# A helical minibinder for a Brevibacillus carrier domain

The target is a carrier domain-containing protein from Brevibacillus, and the sequence used may be just one domain of it.

Target sequence: MGTTNSADYGLVIKNDLAEIIKSHYGQEVDPASISNDLDIIKQYNLDSIVIMELLVTIEKRFDIQIEDDELSSELVRTIHTVVTYIQSKKR

The binder is a 78-residue miniprotein.

Starting design: PLEAFKDFIESQDYDAFPSPQDFVDFGLEELAKLPLSPKQRRLVRKARITFSLFSKIDGKEDVIRFLKTLVDLLIEEQ

The target's site combines a helical stretch bearing Ser48, Ile49, Ile51, Met52, Val56 and Glu59 with a neighboring segment bearing Asp68 and Leu71. The binder meets it mainly through its third and fourth helices. All structures and effects on binding are computed, and none has been tested experimentally.

Each step applies replacements to the binder that ranks best so far, the current lead. They come in pairs, so an outcome belongs to both together.

## Step 1: Arg42Thr and Leu70Phe

The sequence containing Arg42Thr and Leu70Phe is predicted to bind more loosely than the starting design. Binder Arg42 forms a salt bridge with target Glu59 and lies against Gln65, whereas the short, neutral threonine makes no lasting contact. Phe70 trades target Met52 for Ile49, and binder Phe66 also leaves Met52. Neither replacement is kept.

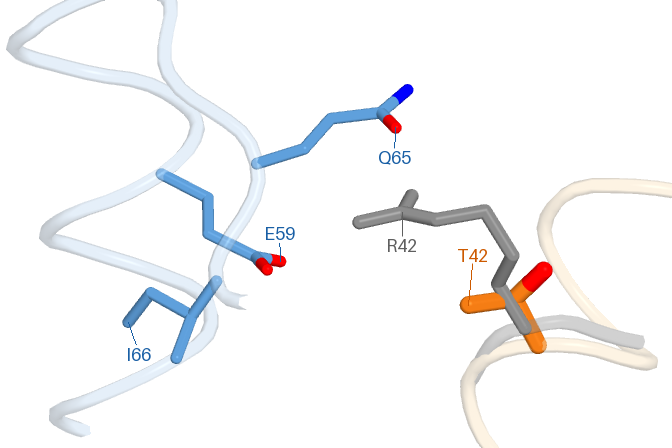
Arg42Thr near target Glu59, Gln65 and Ile66, with the old side chain gray, the new one orange and target residues blue. In every panel, a dashed line is a polar contact in that particular model; the text counts only contacts that most of the models share.

## Step 2: Ala47Lys and Phe66Met

Versus the current lead, Ala47Lys with Phe66Met is predicted to bind far worse. Binder Ala47 only grazes target Met52, while Phe66 covers Ser48, Ile49 and Met52. The variant has no reliable modeled placement, so a charge beside nonpolar surface and the loss of a broad ring are only possible explanations.

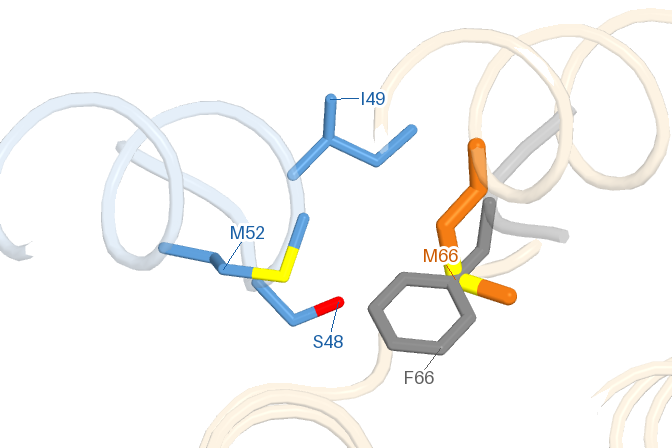
Phe66Met with target Ser48, Ile49 and Met52.

## Step 3: Gly27Leu and Lys46Leu

The Gly27Leu, Lys46Leu variant is expected to bind more tightly than the current lead. Binder Lys46 makes a salt bridge to target Glu59, hydrogen-bonds to the Ile66 backbone and touches Leu71. Leucine gives up the polar bonds and settles against target Leu55 and Leu71, which suggests that this spot suits a nonpolar side chain.

Elsewhere, binder Ile57 reaches target Ile49 and binder Glu76 pairs with target Lys60, while binder Arg65 loses its salt bridge to Asp47. Position 27 makes no steady target contact before or after, though leucine might stabilize the second helix. Both replacements are carried forward.

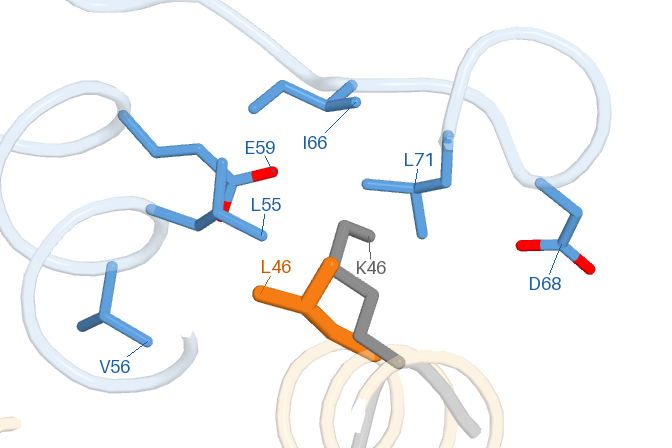
Lys46Leu among target Leu55, Val56, Glu59, Ile66, Asp68 and Leu71.

## Step 4: Arg42Asn and Thr50Met

The sequence containing Arg42Asn and Thr50Met binds much more loosely in the prediction. Binder Asn42 offers target Glu59 a hydrogen bond in place of a salt bridge. Binder Thr50 touches target Ser48, Ile51 and Met52; methionine gains Leu55 but abandons Ser48. Binder Phe54, Phe66 and Leu70 also lose contacts, so the longer chain may disturb the surrounding fit.

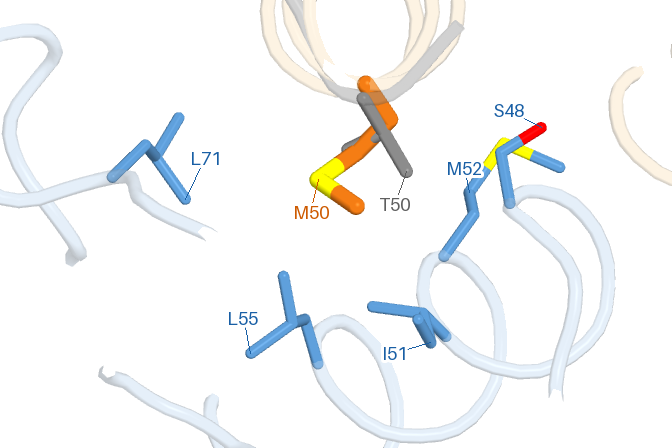
Thr50Met with target Ser48, Ile51, Met52, Leu55 and Leu71.

## Step 5: Thr50Leu and Leu73Val

Versus the current lead, Thr50Leu with Leu73Val is predicted to bind worse. Like methionine, binder Leu50 reaches target Leu55 and loses Ser48. Shortening binder Leu73 to valine keeps target Val56 but releases Met52 and Glu53. Binder Leu43, Leu46 and Phe54 lose contacts too, pointing to thinner coverage of the nonpolar surface.

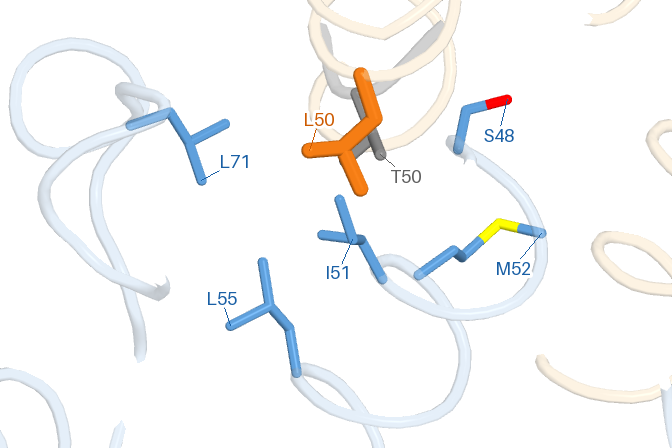
Thr50Leu with target Ser48, Ile51, Met52, Leu55 and Leu71.

## Step 6: Arg45Met and Leu70Lys

The Arg45Met, Leu70Lys variant is expected to bind far less tightly than the current lead. Binder Arg45 pairs with target Asp68, and Leu70 rests on target Met52. The variant cannot be placed with confidence. Removing a matched charge and bringing another to a nonpolar patch could each be costly.

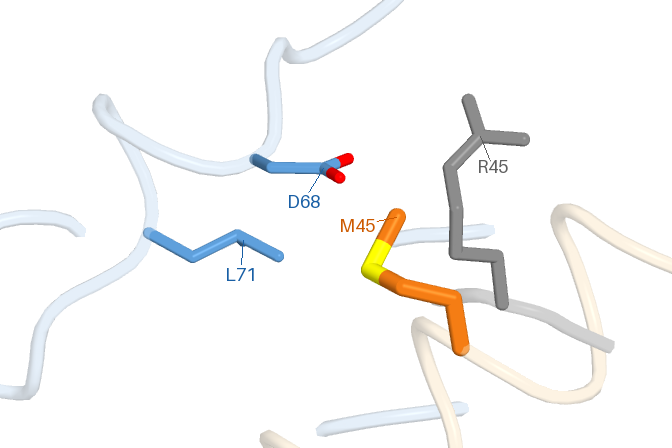
Arg45Met with target Asp68 and Leu71.

## Step 7: Leu53Val and Glu76Phe

The sequence containing Leu53Val and Glu76Phe is predicted to bind more loosely. Binder Leu53 touches target Leu71, but the shorter valine meets Ser72 instead. Binder Phe76 lies against target Lys60 without the salt bridge that glutamate supplies. Binder Phe54 picks up Leu71 and Ser72 as Leu46 leaves Leu71, apparently without making up the difference.

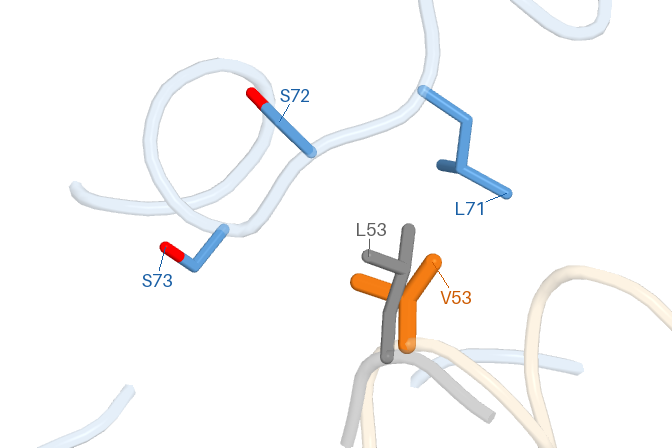
Leu53Val with target Leu71, Ser72 and Ser73.

## Step 8: Leu53Phe and Phe66Ile

Versus the current lead, Leu53Phe with Phe66Ile is computed to bind far worse. Binder Phe53 keeps target Leu71 and adds Ser72. Binder Ile66, however, holds only target Ile49, losing Ser48 and Met52, and binder Leu43, Leu46 and Phe54 shed contacts. Isoleucine seems too compact to span the surface that the ring covers.

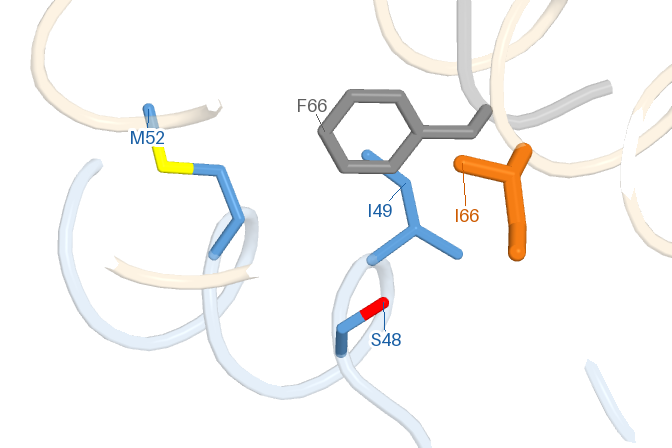
Phe66Ile with target Ser48, Ile49 and Met52.

## Step 9: Leu43Ala and Leu70Lys

The Leu43Ala, Leu70Lys variant is expected to bind much less tightly than the current lead. The original leucines touch target Val56 and Met52, respectively, and the variant has no dependable modeled arrangement. Both designs with Lys70 share this result, which casts suspicion on a charge beside Met52, although each carries another replacement.

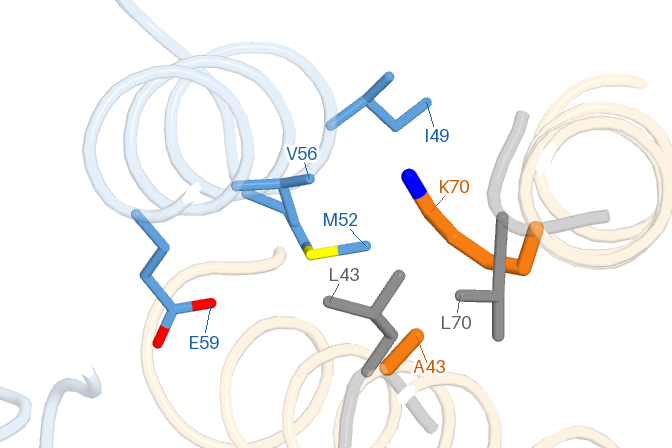
Leu70Lys and Leu43Ala with target Ile49, Met52, Val56 and Glu59.

## Step 10: Leu43Tyr and Phe66Ile

The sequence containing Leu43Tyr and Phe66Ile is predicted to bind far more loosely. Binder Tyr43 retains target Val56 and extends to Lys60, while Ile66 again touches only target Ile49. Binder Leu73 loses Met52, and binder Ile57 loses Ile49. The same shrunken footprint with a different partner strengthens the case for a ring at position 66.

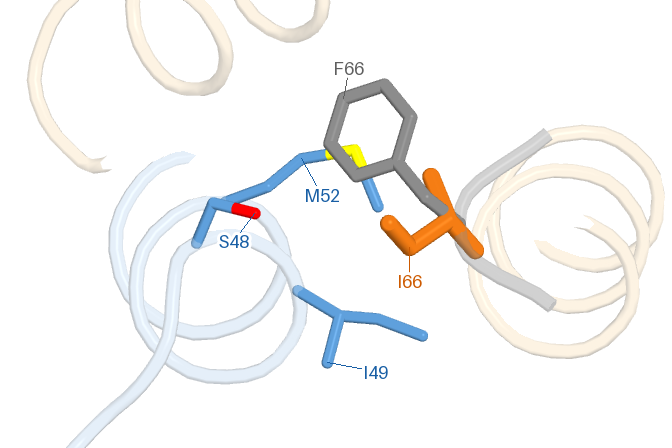
Phe66Ile beside target Ser48, Ile49 and Met52.

## Step 11: Arg65Met and Phe66Tyr

Versus the current lead, Arg65Met with Phe66Tyr binds worse in the model. Binder Met65 touches target Ile49 as arginine does, and Tyr66 preserves the contacts with Ser48, Ile49 and Met52. The contacts leave the result unexplained. The added hydroxyl may be awkward to bury, or the positive charge may be missed near target Asp47.

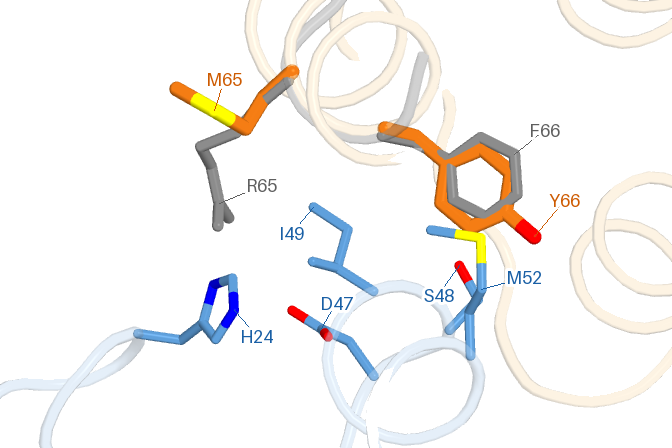
Phe66Tyr and Arg65Met with target His24, Asp47, Ser48, Ile49 and Met52.

## Step 12: Arg45His and Phe54Leu

The Arg45His, Phe54Leu variant is expected to bind far less tightly than the current lead. Binder His45 has a hydrogen bond to target Asp68 where arginine has a salt bridge. Binder Phe54 spans target Ser48, Ile51, Ser73 and Val76, but leucine keeps only Ile51, probably underfilling the space. Binder Arg65 regains its pairing with target Asp47, while binder Glu76 loses Lys60.

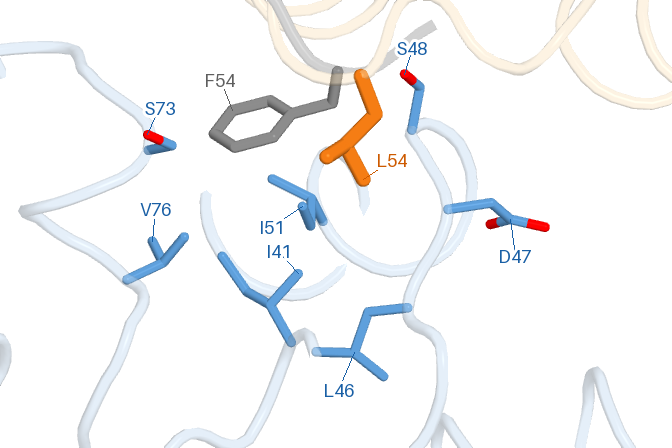
Phe54Leu among target Ile41, Leu46, Asp47, Ser48, Ile51, Ser73 and Val76.

## Step 13: Leu53Glu and Leu73Trp

The sequence containing Leu53Glu and Leu73Trp is predicted to bind much more loosely. Binder Glu53 loses target Leu71 and finds no stable partner, consistent with a carboxylate being ill suited to nonpolar surface. Binder Trp73 touches the same Met52, Glu53 and Val56 of the target as leucine, so its bulk brings no new partners. Binder Thr69 leaves target Ile49, and binder Glu77 loses a salt bridge to Lys60.

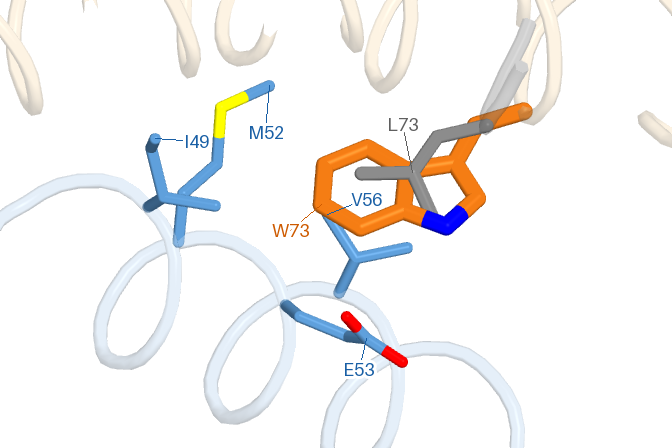
Leu73Trp with target Ile49, Met52, Glu53 and Val56.

## Step 14: Leu43Met and Leu70Tyr

Versus the current lead, Leu43Met with Leu70Tyr is predicted to bind far worse. Both positions keep their target partners, Val56 and Met52 respectively. The losses lie elsewhere: binder Thr50 leaves target Ser48 and Ile51, and binder Leu46 leaves Leu71. The new side chains may shift the third helix, although that is only an inference.

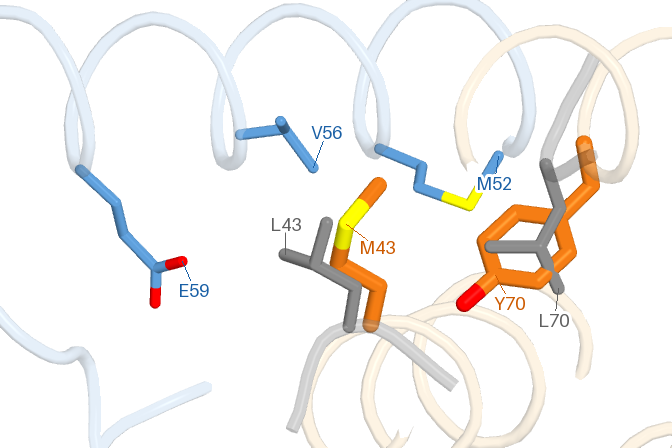
Leu43Met and Leu70Tyr with target Met52, Val56 and Glu59.

## Step 15: Ala47Leu and Phe66His

The Ala47Leu, Phe66His variant is expected to bind less tightly than the current lead. Binder Leu47 touches target Met52, as alanine does. Binder His66 hydrogen-bonds to target Ser48 and meets Asp47 and Ile49, but gives up Met52. Binder Asp62 comes close to the like-charged Asp47, and binder Leu43, Leu46 and Thr50 each lose a nonpolar partner. The new contacts seem insufficient to offset these costs.

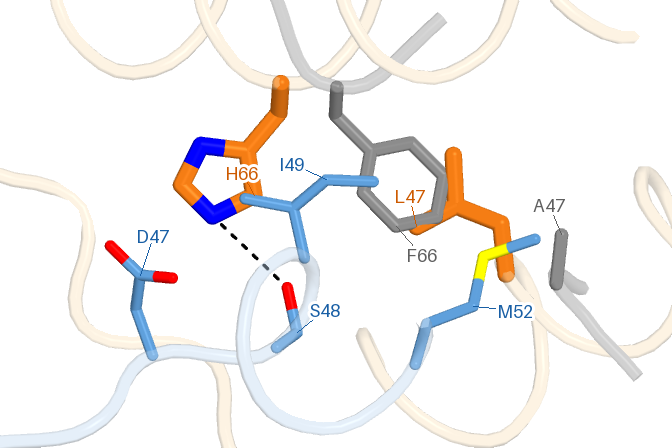
Phe66His and Ala47Leu with target Asp47, Ser48, Ile49 and Met52.

## Step 16: Ile49Met and Leu73Ala

The sequence containing Ile49Met and Leu73Ala is computed to bind far more loosely. Binder Met49 preserves isoleucine's contacts with target Asp68 and Leu71. Binder Ala73 falls short of Met52, Glu53 and Val56 altogether, and binder Leu46 and Thr69 lose contacts. As with valine, a shorter side chain at position 73 probably leaves target surface uncovered.

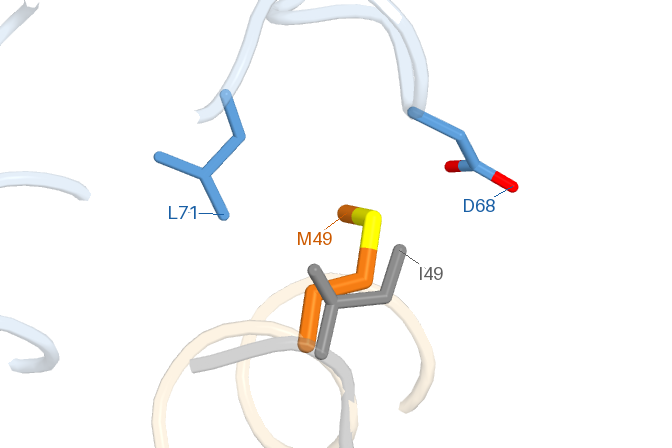
Ile49Met with target Asp68 and Leu71.

## Step 17: Thr50Ile and Ile57Phe

Versus the current lead, Thr50Ile with Ile57Phe is predicted to bind better. Binder Ile50 keeps threonine's contacts with target Ser48, Ile51 and Met52 and adds Leu55 and Leu71. Unlike methionine and leucine, isoleucine shares threonine's branching next to the backbone, which may preserve the fit while extending nonpolar contact.

In the binder's loop, Ile57 touches target Ser48 and Ile49, whereas Phe57 has no persistent contact, so its contribution is unclear. Binder Leu46 leaves target Leu55, Leu73 leaves Glu53, and Glu77 parts from Lys60. Both replacements are kept.

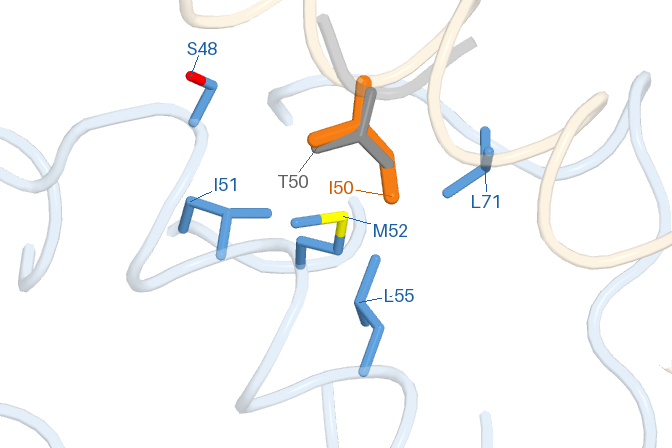
Thr50Ile with target Ser48, Ile51, Met52, Leu55 and Leu71.

## The resulting design

The best design overall carries Gly27Leu, Lys46Leu, Thr50Ile and Ile57Phe. It is predicted to bind far better than the start, and its interface is modeled with confidence.

Final design: PLEAFKDFIESQDYDAFPSPQDFVDFLLEELAKLPLSPKQRRLVRLARIIFSLFSKFDGKEDVIRFLKTLVDLLIEEQ

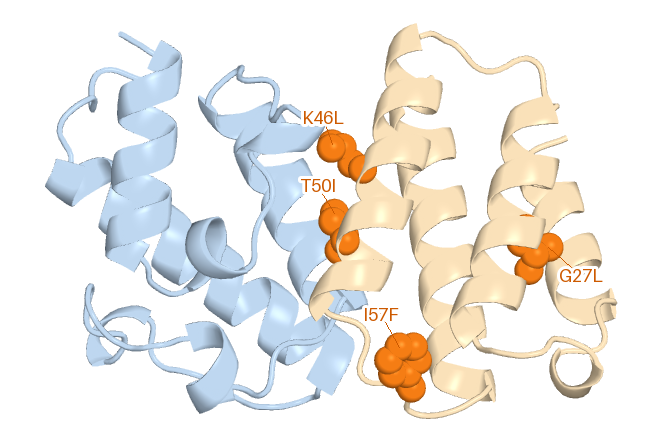
The final complex, with the target pale blue, the binder pale orange and the side chains that differ from the start as orange spheres.

## What the target wants from a binder

The predictions favor a closely fitted nonpolar center. Binder Ile50 spans the target surface from Ser48 to Leu71, and Phe54 covers Ile51, Ser73 and Val76 while making a backbone hydrogen bond with Ser48. On the fourth helix, Phe66, Thr69, Leu70 and Leu73 gather around target Met52. Binder Ile49 and Leu53 cover target Leu71. Leucine at binder position 46 accompanies a predicted gain, but is not among the main contacts of the final model.

Around this center, the predictions favor complementary charges: binder Arg42 with target Glu59, Arg45 with Asp68, and Glu76 with Lys60.

They disfavor designs that break these pairs, put charge at binder positions 47, 53 or 70, shrink positions 54 or 73, or replace Phe66, especially with a nonaromatic residue. Size alone is not rewarded, since designs with rings at positions 43, 53, 70 or 73 also rank lower. Because no replacement is tested singly, these preferences remain inferences, and they point to side chains that extend nonpolar contact while leaving their neighbors in place.